Engineer: The target is the heme ABC transporter ATP-binding protein CcmA from Salinisphaeraceae.

Target sequence: MAWQCSSRRHGQRLRRPACLAGPSFGRAVHRDVLMSSPVMLTAEGLVITRGDRVLLRGFDLSVDPGERVHLKGPNGVGKSTLIKVLCGLRRAEEGRVCWHGTDIRHDPDSYERSLLYIGHENALNPDLSAVENLHSLQAILGCETEGVERALQDAGLKGRMHLPCRKLSAGQRRRAALSRLLSSRHPLWILDEPAAALDAAGRAWLEAMMLAHGEAGGAVLFSAHEPLAEAGCRVVELT

Starting nanobody: QVQLVESGGGLVQPGRSLRLSCAASGYEFAPILMAWYRQAPGKQRELVASITYNGRTKYADSVKGRFTISRDNGKNTVYLQMNSLKPEDTAVYYCNVRAYNYWGQGTQVTVSS

Folding the sequences together gives this model.
């Protein structure tokens, strides 16, 4: 059964990108791996608080296929809190977050399979190696664990990926977390300060991955103090 | 330091094929975007083809259907298969890794009878 957007009727107020319409091809989604489904994330009328302080009120957002969206604003404005709300890790006081038109709370497992989230913290156990950390994380998330070692090698951790993470530099630990982007099949990336702890070469490497993801029809939503991947990036200012 | 070594150029007749190779070494991170450029005498350097880490390609209109870019991430080598060569393909071909803005010395391709 194909997802059906309503046809334009009378004045046709419904602007419709192509909805998925994979006829019977043997899978629910009939695209190749890089284009498994269109990205469509919306936030509608969000009110976000911390304690009794309102951080954001009436916040709206949409993220479409191929977009790179930069959430910009001063520290403490609510960027990380908004990111957690958009990921379904925290509830807004009002409003909703929708994935393909459906509130993410209604089918959180489907949304989680479409989303790769990398937080401000690397979430690495310092007593375990990068390989051990990423194998465990990918297994918990239900993601493929195949290729973890190749991704870590290609992230510049050859010769260090089996050391306890406490022996890695801050930049090496950040690159270990970011290596998940190399083999990602998720249409949506949400990245909280992904360039933190990276030098100029690491920053350029991250920007190249974000650009390639957008060109493949994926979307990237990220926070950063300074612009990343400047050309074609849409800025959303938080005040 | 990153080094790019191009090879495979030469003199060929129109309609024949050549395969160029570019081996990248000295990098800390795997190159994400690799490209071939070319420069004919008296002309500006132009993009021929590019390929991402995951294999997504782009081609200049003048070479679509005749040239194929590919890469072997295990060898950090990018290839350009050039079929149905024409005299206007005569140029020095350069390999580039965009993030480093580094160029090799190039390899000459001459298509002439």
């Amino acid at each position: 059964m194909a997802w059906q957007c309503s046809s334009r009727r009378h004045g046709q107020r419904l602007r419709r990108p192509a909805c998925l319409a994979g006829p019977s091809f043997g899978r629910a989604v009939h695209r190749d791996v890089l284009m498994s489904s269109p990205v469509m994330l919306t936030a509608e009328g969000l009110v976000i608080t911390r304690g009794d302080r309102v951080l954001l009120r009436g916040f709206d957002l949409s993220v479409d296929p191929g977009e790179r969206v930069h959430l910009k604003g001063p520290n403490g404005v609510g960027k990380s809190t908004l990111i957690k709300v958009l990921c379904g890790l925290r509830r807004a006081e009002e409003g909703r977050v929708c994935w393909h038109g459906t509130d993410i709370r209604h089918d959180p497992d489907s949304y989680e399979r479409s989303l790769l989230y990398i937080g401000h913290e690397n979430a690495l156990n310092p007593d375990l190696s990068a390989v051990e950390n990423l194998h465990s994380l990918q297994a918990i998330l239900g993601c493929e664990t195949e290729g973890v070692e190749r991704a870590l090698q290609d992230a510049g951790l050859k010769g260090r990926m089996h050391l306890p993470c406490r022996k890695l530099s801050a930049g090496q630990r950040r690159r270990a977390a970011l290596s998940r982007l190399l083999s990602s099949r998720h249409p949506l990336w949400i990245l909280d300060e992904p360039a933190a702890a990276l030098d100029a070469a690491g920053r350029a490497w991250l920007e190249a991955m974000m650009l390639a993801h957008g060109e493949a029809g994926g979307a990237v939503l990220f926070s950063a103090h300074e612009p990343l991947a400047e050309a074609g990036c849409r800025v959303v200012e938080l005040t | 330091q990153v080094q790019l070594v191009e090879s495979g150029g030469g003199l060929v007749q129109p309609g024949r094929s050549l395969r160029l190779s570019c081996a990248a070494s000295g990098y800390e991170f795997a190159p994400i975007l690799m490209a071939w450029y070319r420069q004919a005498p008296g002309k500006q350097r132009e993009l021929v083809a590019s390929i991402t880490y995951n294999g997504r390609t782009k081609y200049a209109d003048s070479v679509k259907g005749r040239f194929t870019i590919s890469r072997d991430n295990g060898k950090n080598t990018v290839y350009l298969q050039m079929n149905s060569l024409k005299p206007e393909d005569t140029a020095v071909y350069y390999c580039n890794v965009r993030a480093y803005n580094y160029w090799g010395q190039g390899t000459q391709v001459t298509v002439s009878s």

Analyst: Every structure and outcome here is computed, not measured.

Engineer: Numbering each chain sequentially, the first trial is I32->M in the binder's CDR1. If the baseline, our best design so far, acquires it, which way does predicted binding move?

Analyst: Downward, most likely. Neither design has a reliable pose, so contacts cannot explain why.

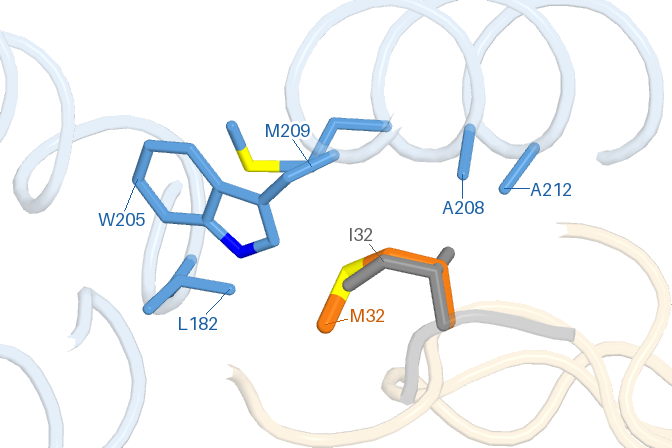
I32->M near target W205, A208 and M209, with the old side chain gray, the new one orange and target residues blue. These views use one predicted model apiece and draw its polar contacts as dashes; the discussion ignores those that don't recur across predictions.

Engineer: Is Y53->H, in CDR2 of the same unplaced baseline, worse at binding?

Analyst: Yes, it is predicted to be worse. The binder still finds no definite site.

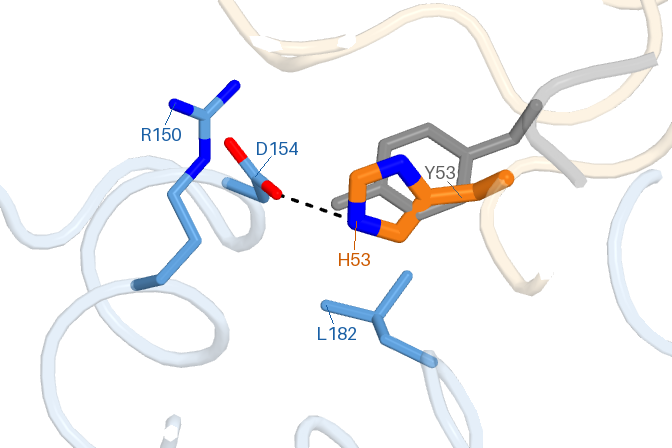
Y53->H with target R150, D154 and L182.

Engineer: True or false: E28->T/A30->I/P31->F/N54->I, spanning CDR1 and CDR2, binds less tightly.

Analyst: True, in the prediction. These mostly hydrophobic replacements leave the pose unresolved.

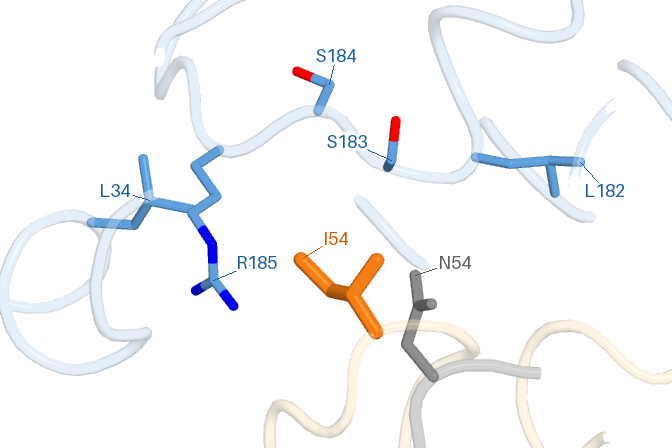
N54->I with target L182, S184 and R185.

Engineer: N54 has no known contacts. Is N54->W alone expected to enhance or reduce affinity?

Analyst: It is expected to enhance it greatly, and becomes the baseline. A well-defined pose appears, with W54 hydrogen-bonding to the target's L182 backbone and lying against L182, W189, M209 and A212. Tryptophan probably anchors the loop by combining a broad hydrophobic face with a hydrogen-bond donor.

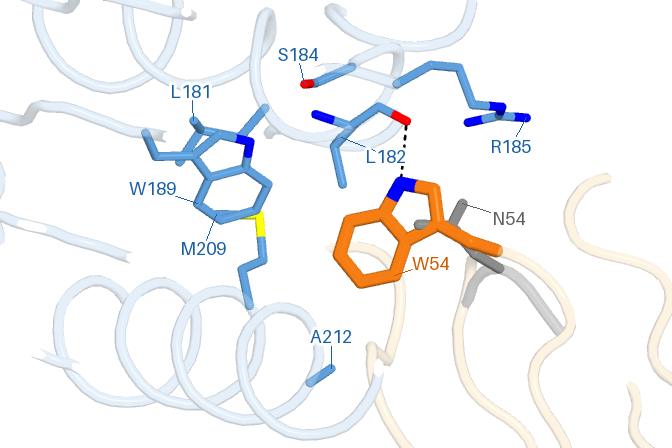
N54->W with target L182, W189, M209 and A212.

Engineer: The binder's Y53 now hydrogen-bonds to target D154 and rests against D154 and L182. Will Y53->F engage the target more strongly?

Analyst: No, less strongly, as modelled. F53 keeps the packing but loses the hydrogen bond, suggesting that the hydroxyl matters beside this acidic residue.

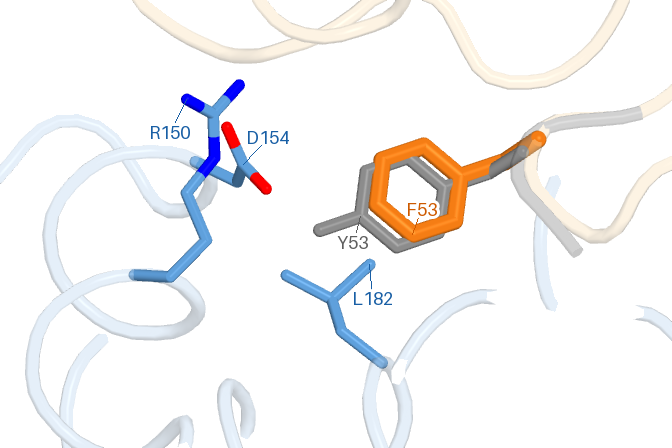
Y53->F with target R150, D154 and L182.

Engineer: R56, in CDR2, bonds to the backbone of target E215 and contacts E215 and A216. Imagine changing only R56->F. How would affinity compare?

Analyst: Predicted affinity is far lower, and the pose becomes uncertain. A bulky ring with no hydrogen-bond donor may suit this polar spot poorly.

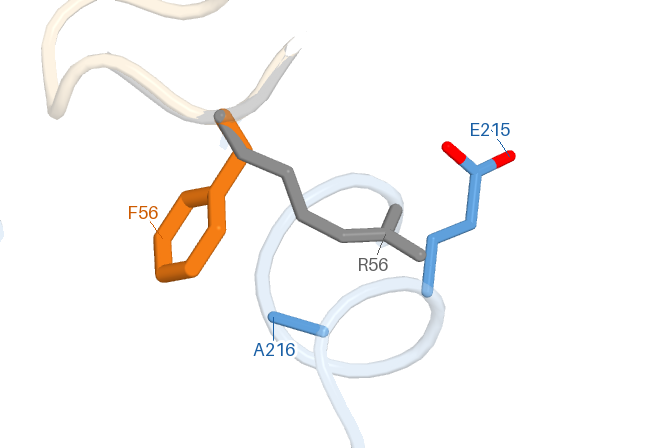
R56->F, overlaid on the baseline pose, with target E215 and A216.

Engineer: Next is E28->D/F29->L/A30->G/W54->F. E28 forms a salt bridge with target R175, F29 contacts A155, R175, A201, G202 and W205, and A30 makes backbone hydrogen bonds with D154 and W205. W54 sits by L182. Which way does binding move?

Analyst: Sharply downward in the prediction, with no dependable pose. Phenylalanine cannot make W54's hydrogen bond, but the CDR1 substitutions could also be responsible.

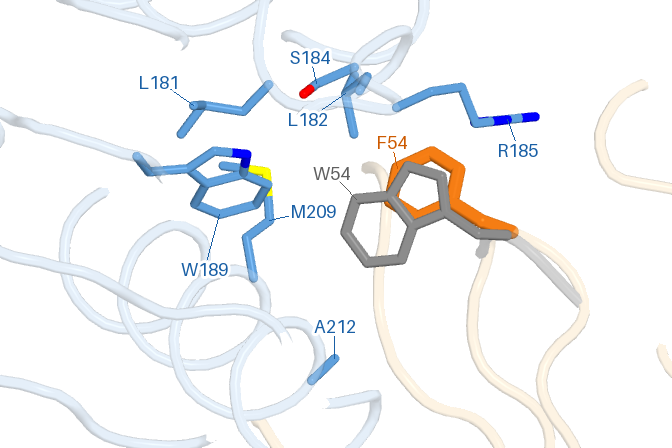
W54->F, overlaid on the baseline pose, with target L182, W189 and M209.

Engineer: Is A30->V alone worse, at that backbone contact with target D154 and W205?

Analyst: No, predicted binding is comparable, and the baseline keeps alanine. V30 retains both hydrogen bonds, and binder N73 gains one from its backbone to target R150. Position 30 seems to work mainly through its backbone.

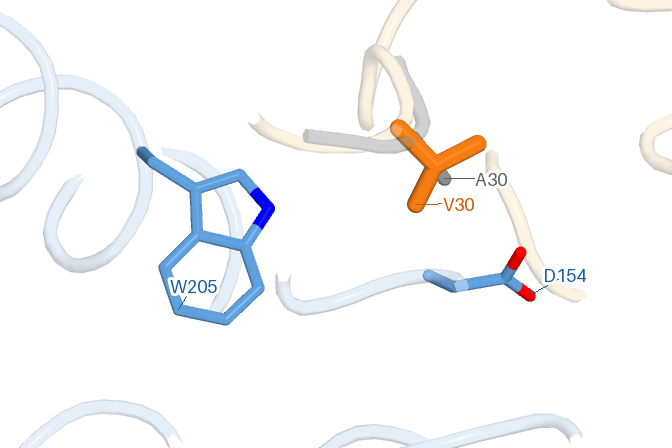
A30->V with target D154 and W205.

Engineer: True or false: Y53->G, removing the side chain that meets target D154 and L182, binds less tightly.

Analyst: True, far less tightly by prediction, and the pose is no longer clear. Glycine lacks both ring and hydroxyl and may loosen the loop, which could explain a larger drop than with phenylalanine.

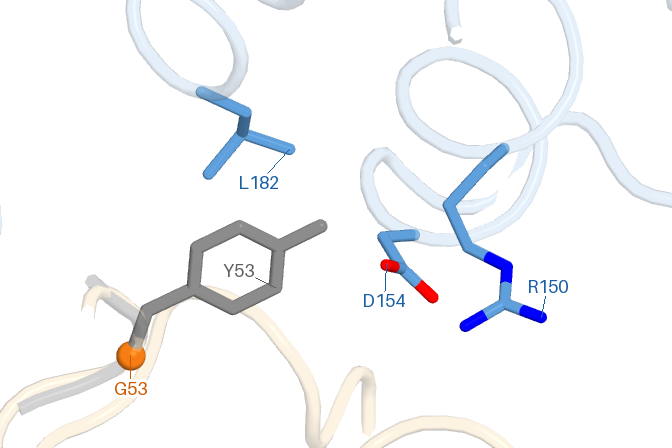
Y53->G, overlaid on the baseline pose, with target R150, D154 and L182.

Engineer: F29->K/A30->N/W54->M/A99->Y changes the binder's contacts around target W205, D154 and L182, plus a CDR3 alanine that grazes A204 and A208. Enhancing or reducing?

Analyst: Expected to be strongly reducing, with no settled placement. Methionine lacks tryptophan's ring and donor, and lysine could be repelled by target R175, though neither effect is isolated.

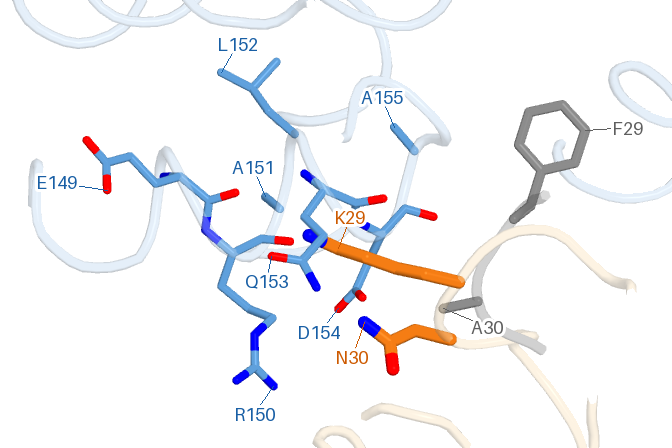
F29->K/A30->N, overlaid on the baseline pose, with target Q153, D154 and A155.

Engineer: Will F29->L/A30->P/Y53->K/Y100->W engage more strongly? F29 lies against target W205, A30 and Y53 bond to D154, and Y100 in CDR3 has no consistent partner.

Analyst: No, far less strongly in the model, which cannot place it reliably. Proline has no backbone NH to donate and lysine removes Y53's ring, so either might contribute.

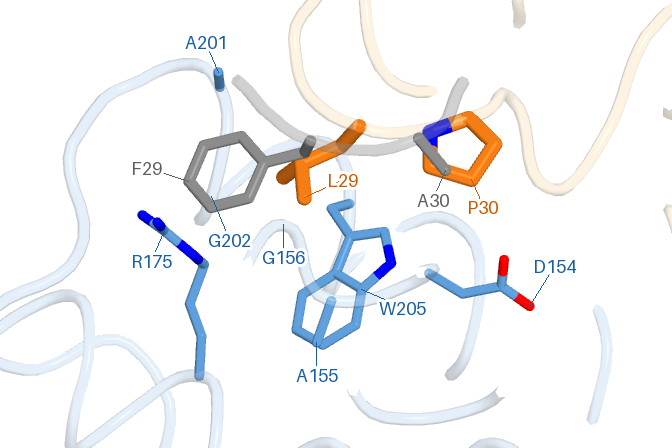
F29->L/A30->P with target D154, A155, R175 and W205.

Engineer: Imagine F29->Q/A30->N/I32->V/K58->Y. Besides the contacts at 29 and 30, I32 sits against target W205, A208 and M209, and K58 in CDR2 forms a salt bridge with E215. How would affinity compare?

Analyst: Much lower, as computed, without a clear pose. Losing the charge pair and reducing hydrophobic contact are both plausible causes.

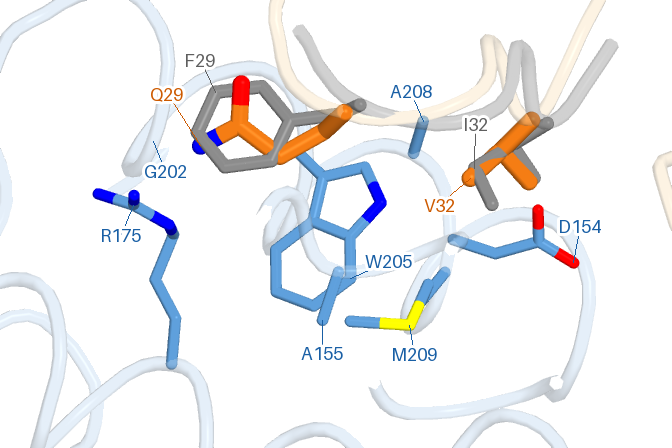
F29->Q/I32->V with target A155, W205, A208 and M209.

Engineer: Suppose the baseline acquires just F29->H, replacing the ring among target A155, R175, A201, G202 and W205. Which way does binding move?

Analyst: Upward, the prediction says, so H29 is carried forward. It touches only A155 and W205, but binder L33, T52 and A99 gain packing against target A208, A212 and A204, respectively. The smaller ring may let the loops settle closer to that helix.

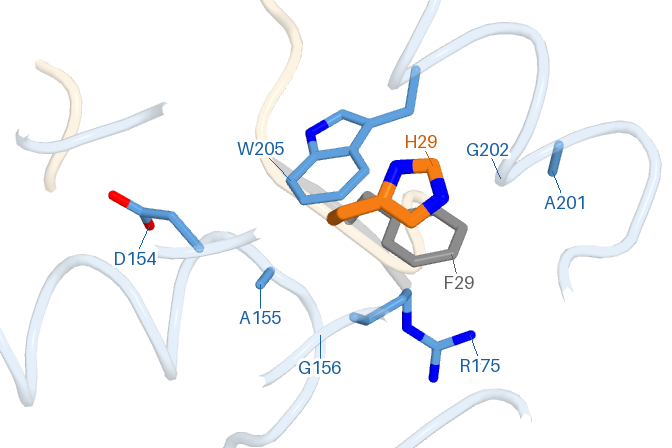
F29->H with target A155, R175 and W205.

Engineer: Is I32->V/L33->P/T52->I/Y53->F worse? I32, L33 and T52 line the target helix from W205 to A212, and Y53 bonds to D154.

Analyst: Yes, predicted to be far worse, with the placement in doubt. Y53->F already hurt on its own, and proline at 33 might distort the backbone.

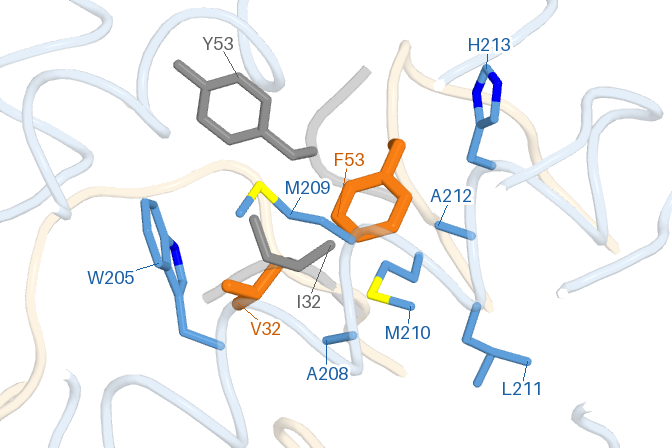
Y53->F/I32->V, overlaid on the baseline pose, with target W205, A208, M209 and A212.

Engineer: Consider P31->I/I32->P/R56->N/Y100->E. P31 has no steady partner, I32 contacts target W205, A208 and M209, R56 now touches A216, and Y100 touches A201. True or false: it binds less tightly.

Analyst: False; it is predicted to bind far more tightly and becomes the baseline. I31 makes no lasting contact, P32 and N56 keep their predecessors' partners, and E100 meets target A204.

The pose shifts: W54 adds a hydrogen bond to the target's L181 backbone and packs against R185 and H213. Binder E28 also escapes the like charge of target D199, although A30 loses its bond to W205 and L33 its contact with A208. Moving the proline may reshape CDR1 and seat W54 better, but no single substitution can be credited.

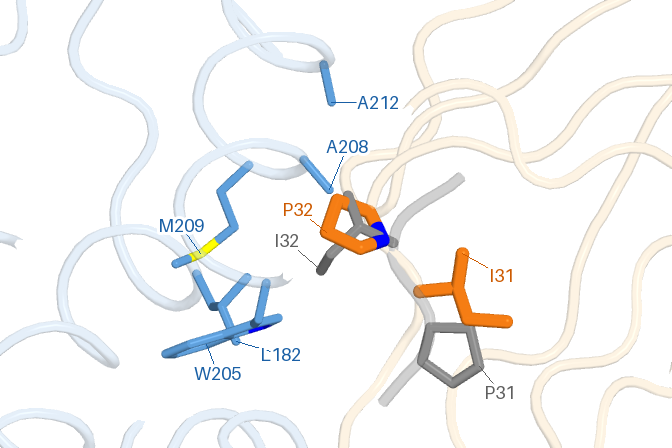
I32->P/P31->I with target W205, A208 and M209.

Engineer: In Y53->F/G55->R/N56->R/K58->S, Y53 bonds to target D154, G55 has no regular contact, N56 touches A216, and K58 pairs with E215. Enhancing or reducing?

Analyst: Expected to be greatly reducing, and the pose becomes unreliable. Losing both the hydroxyl and the salt bridge is a likely cause, though the arginines may contribute.

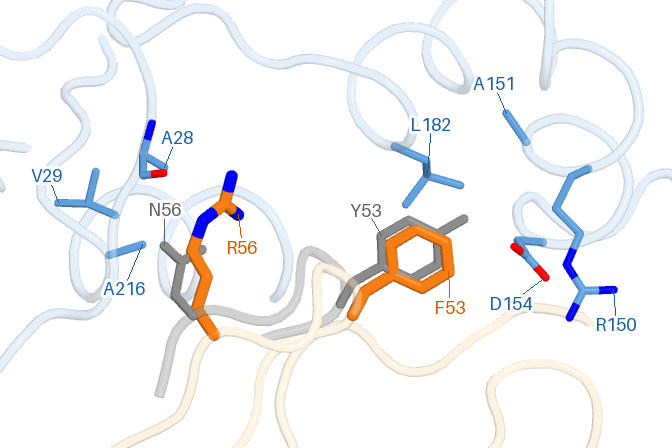
N56->R/Y53->F with target D154, L182 and A216.

Engineer: Which design is best overall?

Analyst: The one carrying F29->H/P31->I/I32->P/N54->W/R56->N/Y100->E, with a confident modelled interface and far better predicted binding than the start.

Final sequence: QVQLVESGGGLVQPGRSLRLSCAASGYEHAIPLMAWYRQAPGKQRELVASITYWGNTKYADSVKGRFTISRDNGKNTVYLQMNSLKPEDTAVYYCNVRAENYWGQGTQVTVSS

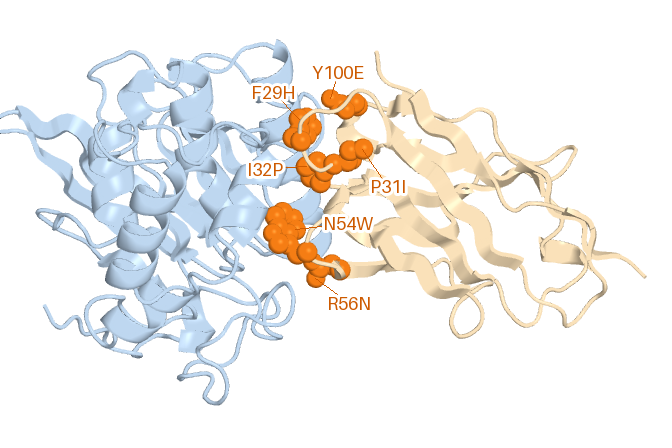
The final complex, with the target pale blue, the binder pale orange and side chains that differ from the start as orange spheres.

Engineer: What does this target want from a binder?

Analyst: The predictions favor tryptophan at binder position 54, bonding to the target's L181 and L182 backbone and packing near W189. They favor tyrosine at 53, with its hydroxyl on target D154, and a backbone at 30 that can also bond to D154. At 29, histidine does better than phenylalanine against target A155 and W205.

Along the target's A204 to A216 helix, the best design uses mostly compact or nonpolar side chains: P32, L33, T52, N56 and A99, with E100 at one end. Positive K58 and R98 pair with target E215, though neither is tested alone.

The predictions disfavor removing Y53's hydroxyl or ring and putting phenylalanine at 56. Replacing W54 or K58 also looks risky, but that evidence comes only from combined substitutions.